Designing an antibody against a Rhodospirillales carrier domain

The target was a carrier domain-containing protein from Rhodospirillales, possibly just one domain of it: MENKKSVIPALIEFFHEELGVESAALAVDRSLFKSGLLQSIDFIMTVAFLEEEFVVSIPSEMREADKMDTIAQIAELIGALKP

The starting binder was an antibody Fv: VH: QVQLQESGPGLVAPSQSLSITCTVSGFSLTSYNVNWVRQPPGKGLEWLGMILGDGVTRYNSALKSRLSISKDNSKSQVFLKMNSLHTDDTARYYCARDPLLYLDYWGQGTTVTVSS VL: DIVLTQSPASLSASVGETVTITCRASGNIEDLLAWYQQKQGKSPQLLVYYASRLADGVPSRFSGSGSGTQYSLKINSLQPDDFGSYYCQHPWNPGTFGGGTKLEIK

The site combined a helical stretch of the target, including Ile8, Pro9, Ile12 and Glu13, with a short helix and loop running from Ser23 to Arg30. Residues are numbered sequentially along each chain, not by an antibody numbering scheme. Every structure and binding effect here was computed, and none was measured.

The first variant was heavy-chain Asp54Tyr, in CDR-H2, where the aspartate formed a salt bridge with target Arg30. It was expected to weaken binding. The model could not place the variant reliably, so its contacts were unknown, but a neutral tyrosine could not have supplied the charge that paired with the arginine.

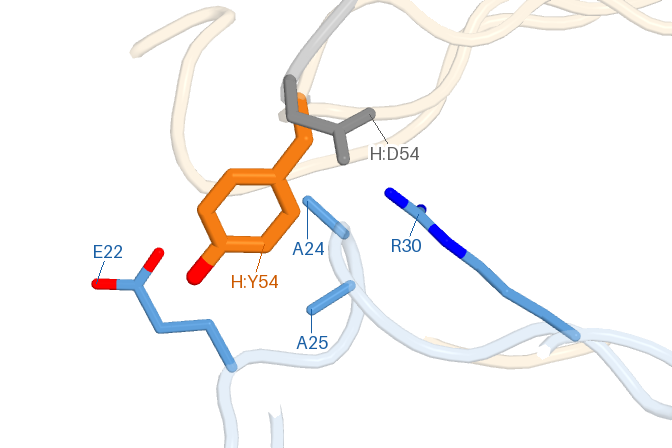
Heavy-chain Asp54Tyr laid onto the earlier design's pose, with the old side chain in gray, the new one in orange, and target Glu22, Ala24, Ala25 and Arg30 in blue. In every panel, a dashed line is a polar contact in that particular model; the text goes by what most predictions agree on, which may be fewer bonds.

Light-chain Trp92Tyr changed a CDR-L3 residue that lay against target Ala27, Val28 and Asp29 and hydrogen-bonded to Asp29. The predicted affinity was compromised. Again the binding geometry was uncertain, leaving it unclear why one aromatic ring could not stand in for the other.

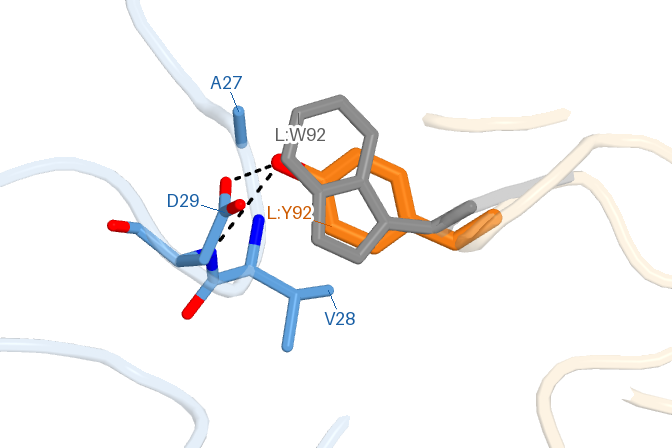
Light-chain Trp92Tyr with target Ala27, Val28 and Asp29.

Heavy-chain Leu52Pro replaced a CDR-H2 leucine that rested on target Arg30. Relative to the starting design, it weakened the modelled association, and no dependable pose emerged. Proline has less reach and restricts the backbone, so it may have disturbed the loop that also carried Asp54.

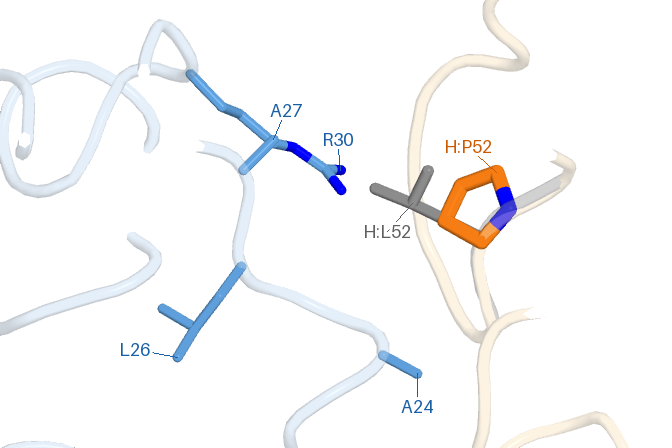
Heavy-chain Leu52Pro laid onto the earlier design's pose, with target Ala24, Leu26, Ala27 and Arg30.

Light-chain Tyr50Leu removed a CDR-L2 ring that sat against target Pro9. This was expected to weaken binding, though the variant's placement was doubtful. Aromatic faces often stack well on proline, and a branched leucine may have been a poor substitute.

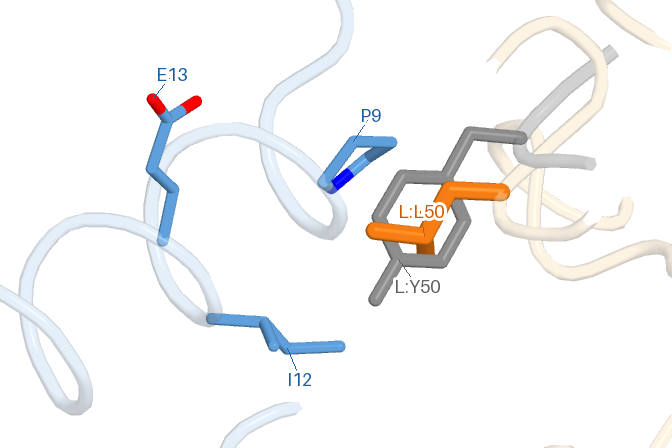
Light-chain Tyr50Leu with target Pro9, Ile12 and Glu13.

Heavy-chain Pro99Ala altered CDR-H3, where the proline made a backbone hydrogen bond with target Ser23. The predicted affinity was greatly improved, and this became the best design so far. Alanine itself only grazed Ser23, but the interface shifted around it. Heavy-chain Ser31 traded its hydrogen bond with target Ser23 for one between its backbone and that of target Ala24. Heavy-chain Asn33 bonded to the backbone of target Leu26, and heavy-chain Leu100 reached target His16, while light-chain Trp92 stopped packing against target Ala27 and Asp29. Removing the rigid proline probably let the loop settle into a better fit.

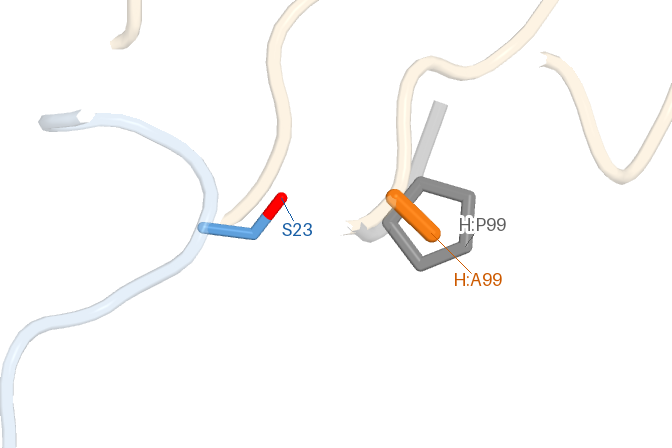
Heavy-chain Pro99Ala with target Ser23.

On that background, light-chain Asn93Gln lengthened a CDR-L3 side chain that had no consistent contact with the target. It left the modelled association about the same and was not kept. Glutamine just brushed target Asp29, apparently too lightly to matter.

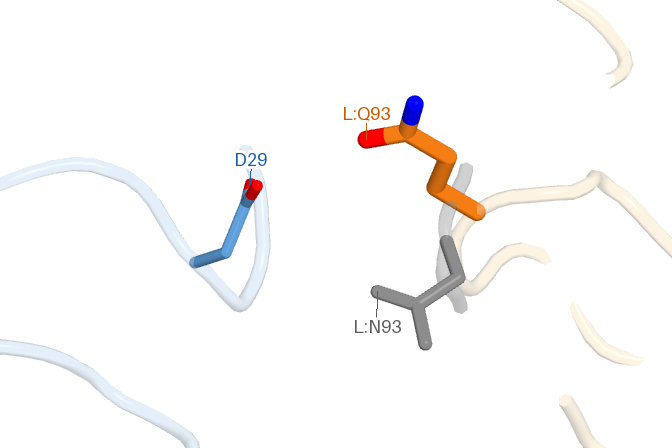
Light-chain Asn93Gln with target Asp29.

Heavy-chain Arg58Tyr took away a CDR-H2 salt bridge with target Asp29. It was expected to leave binding roughly as it was, so arginine stayed. The tyrosine leaned on target Ala27 instead, and this new contact may have offset the lost charge pair.

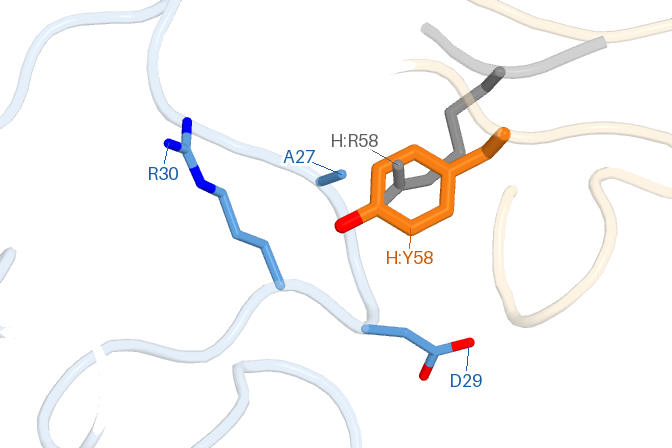
Heavy-chain Arg58Tyr with target Ala27, Asp29 and Arg30.

Heavy-chain Leu101Val shortened a CDR-H3 side chain that packed against target Ile12. The predicted affinity was severely compromised. Valine still touched Ile12, so the contacts did not explain the drop. Its shorter reach and branching close to the backbone may have filled the space less well.

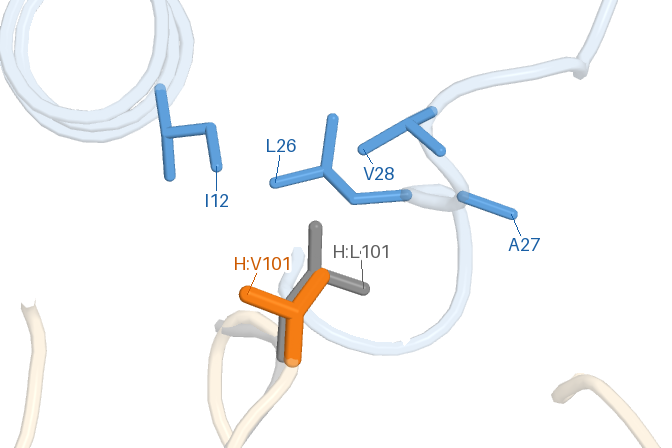
Heavy-chain Leu101Val with target Ile12, Leu26, Ala27 and Val28.

Heavy-chain Asp98Gln changed another CDR-H3 residue, one that shared a backbone hydrogen bond with target Ser23. Relative to the best design so far, it sharply weakened the modelled association, and no trustworthy pose was found. The aspartate's short, charged side chain may have helped hold the loop in shape.

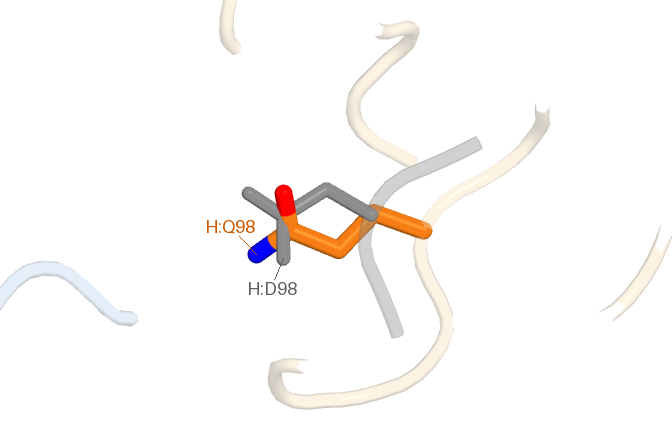
Heavy-chain Asp98Gln, with no target residue close enough to be drawn.

Light-chain Leu32Thr put a smaller, more polar residue in CDR-L1, where leucine met target Ile8. It was expected to weaken binding. Threonine kept that contact, but heavy-chain Ser31 lost its bond to target Ala24, and heavy-chain Leu100 lost both its contact with target His16 and its backbone hydrogen bond with Ser23. The leucine seemed to help seat the whole antibody.

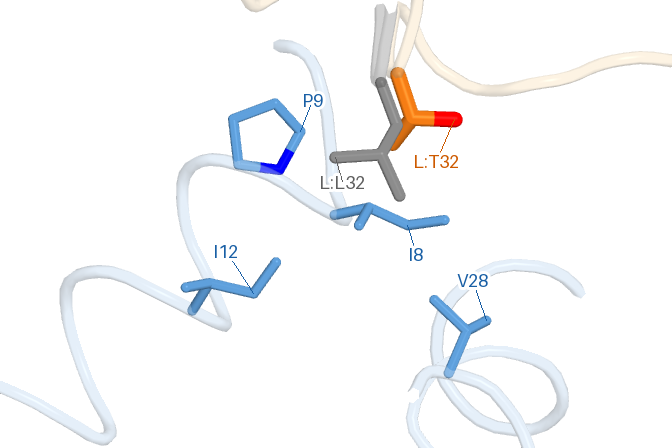
Light-chain Leu32Thr with target Ile8, Pro9, Ile12 and Val28.

Heavy-chain Leu100Gly removed a CDR-H3 side chain that spanned target Ile12, His16 and Ser23, at a position that also made a backbone hydrogen bond with Ser23. The predicted affinity was reduced. Glycine made only glancing contact with Ile12 and Ser23, probably leaving a gap where leucine had been.

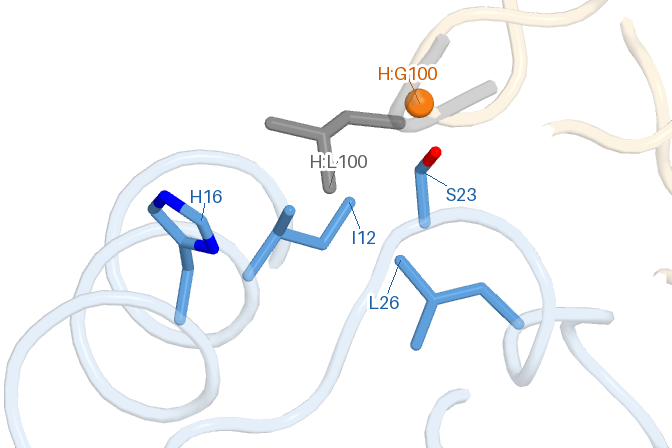
Heavy-chain Leu100Gly with target Ile12, His16, Ser23 and Leu26.

Heavy-chain Leu100His swapped the same leucine for a polar ring. This weakened the modelled association. Histidine kept the Ile12 contact and the backbone bond but no longer packed against target His16 or Ser23, suggesting that bulk alone was not enough.

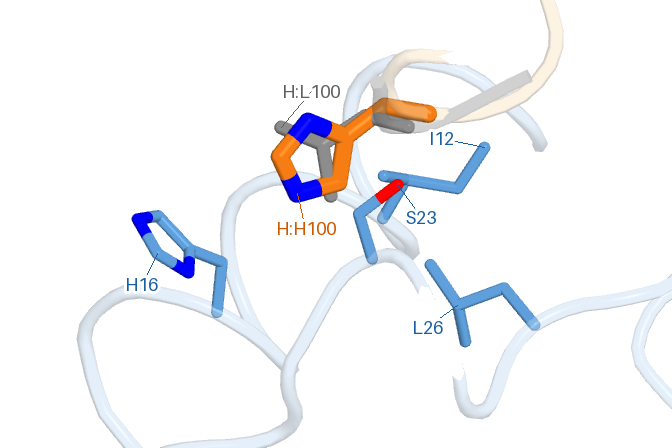
Heavy-chain Leu100His with target Ile12, His16, Ser23 and Leu26.

Light-chain Glu30Asp shortened a CDR-L1 acid that hydrogen-bonded to the backbone of target Val7 and touched Ile8. It was expected to improve binding greatly and was carried forward with Pro99Ala. Aspartate bonded to the backbone of both Val7 and Ile8 and nestled against Ser6, Val7 and Ile8, while heavy-chain Arg58 added packing against target Asp29. Backbone NH groups at the start of a helix often lack partners, and the shorter carboxylate was probably better placed to cap them.

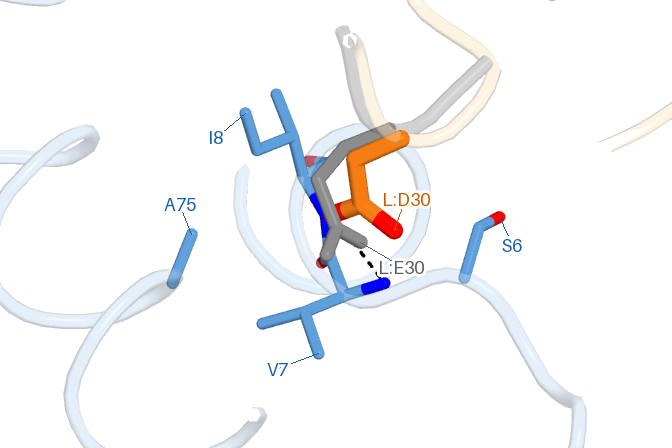
Light-chain Glu30Asp with target Ser6, Val7, Ile8 and Ala75.

Light-chain Trp92Ala cut back the CDR-L3 tryptophan, which by then rested on target Val28 and Ala72. The predicted affinity was improved, and this became the best design so far. Alanine kept only the Val28 contact, and heavy-chain Leu101 lost touch with target Leu26, so the contacts did not account for the gain. A large ring may have fitted awkwardly here. Tyrosine, which had fared worse, was also bulky, although it was tried before the interface shifted.

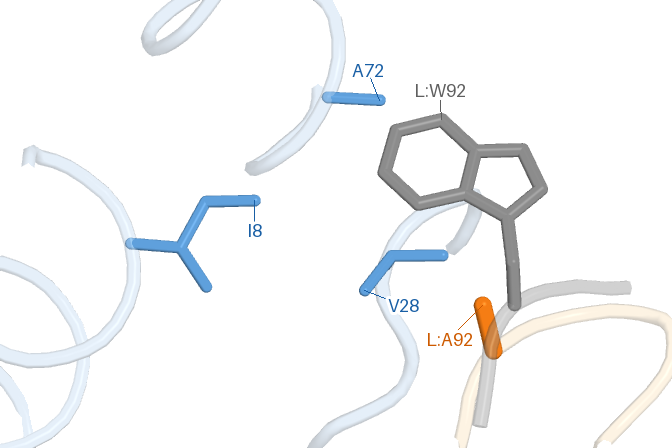
Light-chain Trp92Ala with target Ile8, Val28 and Ala72.

Heavy-chain Leu100Asn placed an amide of similar size where leucine still covered target Ile12, His16 and Ser23. Relative to the best design so far, it weakened the modelled association. Asparagine touched Ile12, Ser23 and Leu26 and hydrogen-bonded to Ser23, and heavy-chain Leu101 regained its Leu26 contact. Like glycine and histidine, however, asparagine missed His16, which suggested that this spot favored leucine's nonpolar surface and reach.

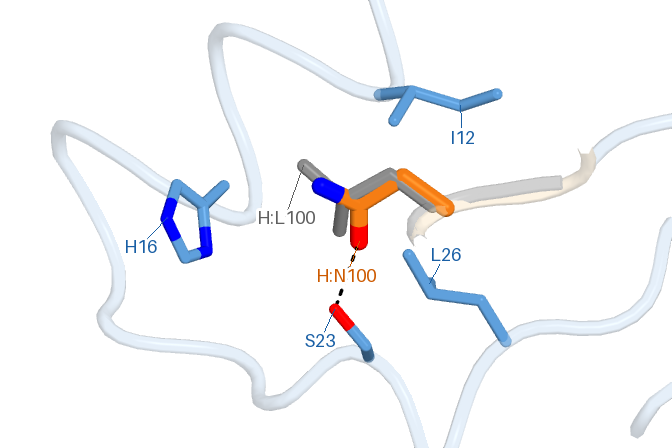
Heavy-chain Leu100Asn with target Ile12, His16, Ser23 and Leu26.

Light-chain Arg53Leu replaced the CDR-L2 arginine that formed a salt bridge with target Glu13. It was expected to weaken binding. Leucine found no lasting contact with the target, so the charge pair was probably lost with nothing to compensate.

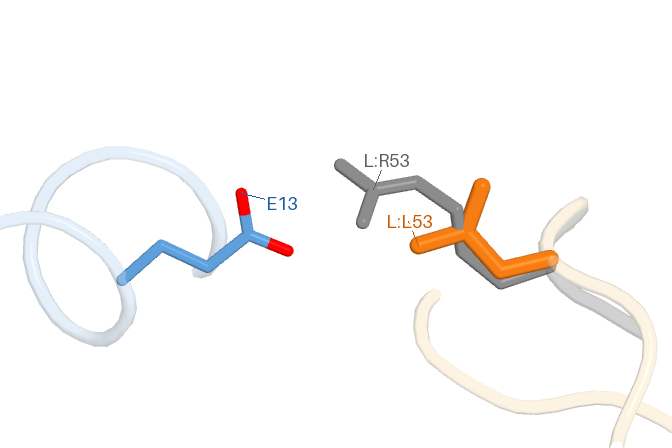
Light-chain Arg53Leu with target Glu13.

The best design overall combined heavy-chain Pro99Ala with light-chain Glu30Asp and Trp92Ala. It was predicted to bind far better than the starting antibody, with a confidently modelled interface.

Its sequence was: VH: QVQLQESGPGLVAPSQSLSITCTVSGFSLTSYNVNWVRQPPGKGLEWLGMILGDGVTRYNSALKSRLSISKDNSKSQVFLKMNSLHTDDTARYYCARDALLYLDYWGQGTTVTVSS VL: DIVLTQSPASLSASVGETVTITCRASGNIDDLLAWYQQKQGKSPQLLVYYASRLADGVPSRFSGSGSGTQYSLKINSLQPDDFGSYYCQHPANPGTFGGGTKLEIK

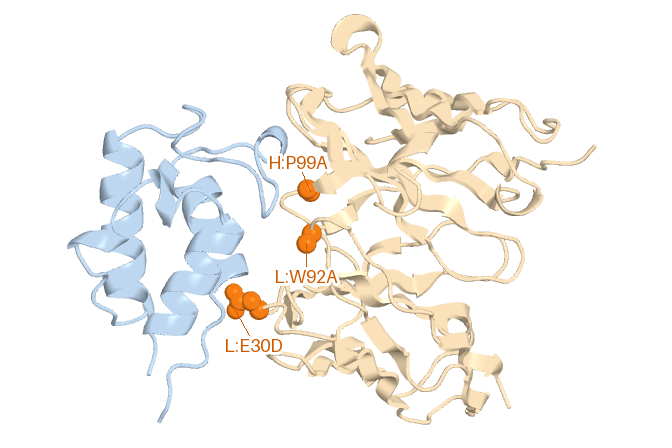
The final complex, with the target in pale blue, the binder in pale orange and the side chains that differ from the start as orange spheres.

For this target, the predictions favored a nonpolar center, with leucines at heavy-chain 100 and 101 against target Ile12 and at light-chain 32 against Ile8. Around it, they favored light-chain Tyr50 on target Pro9, heavy-chain Leu52 on Arg30, and a short acid at light-chain 30 for the backbone of Val7 and Ile8. Heavy-chain Asp54 and light-chain Arg53 supplied opposite charges for target Arg30 and Glu13, whereas the salt bridge from heavy-chain Arg58 appeared replaceable. Heavy-chain 98 did best as aspartate, while heavy-chain 99 and light-chain 92 did best as small alanines. The changes to avoid were smaller or more polar residues at the central leucines, loss of the charges at heavy-chain 54, heavy-chain 98 or light-chain 53, proline at heavy-chain 52 or 99, and a bulky ring at light-chain 92.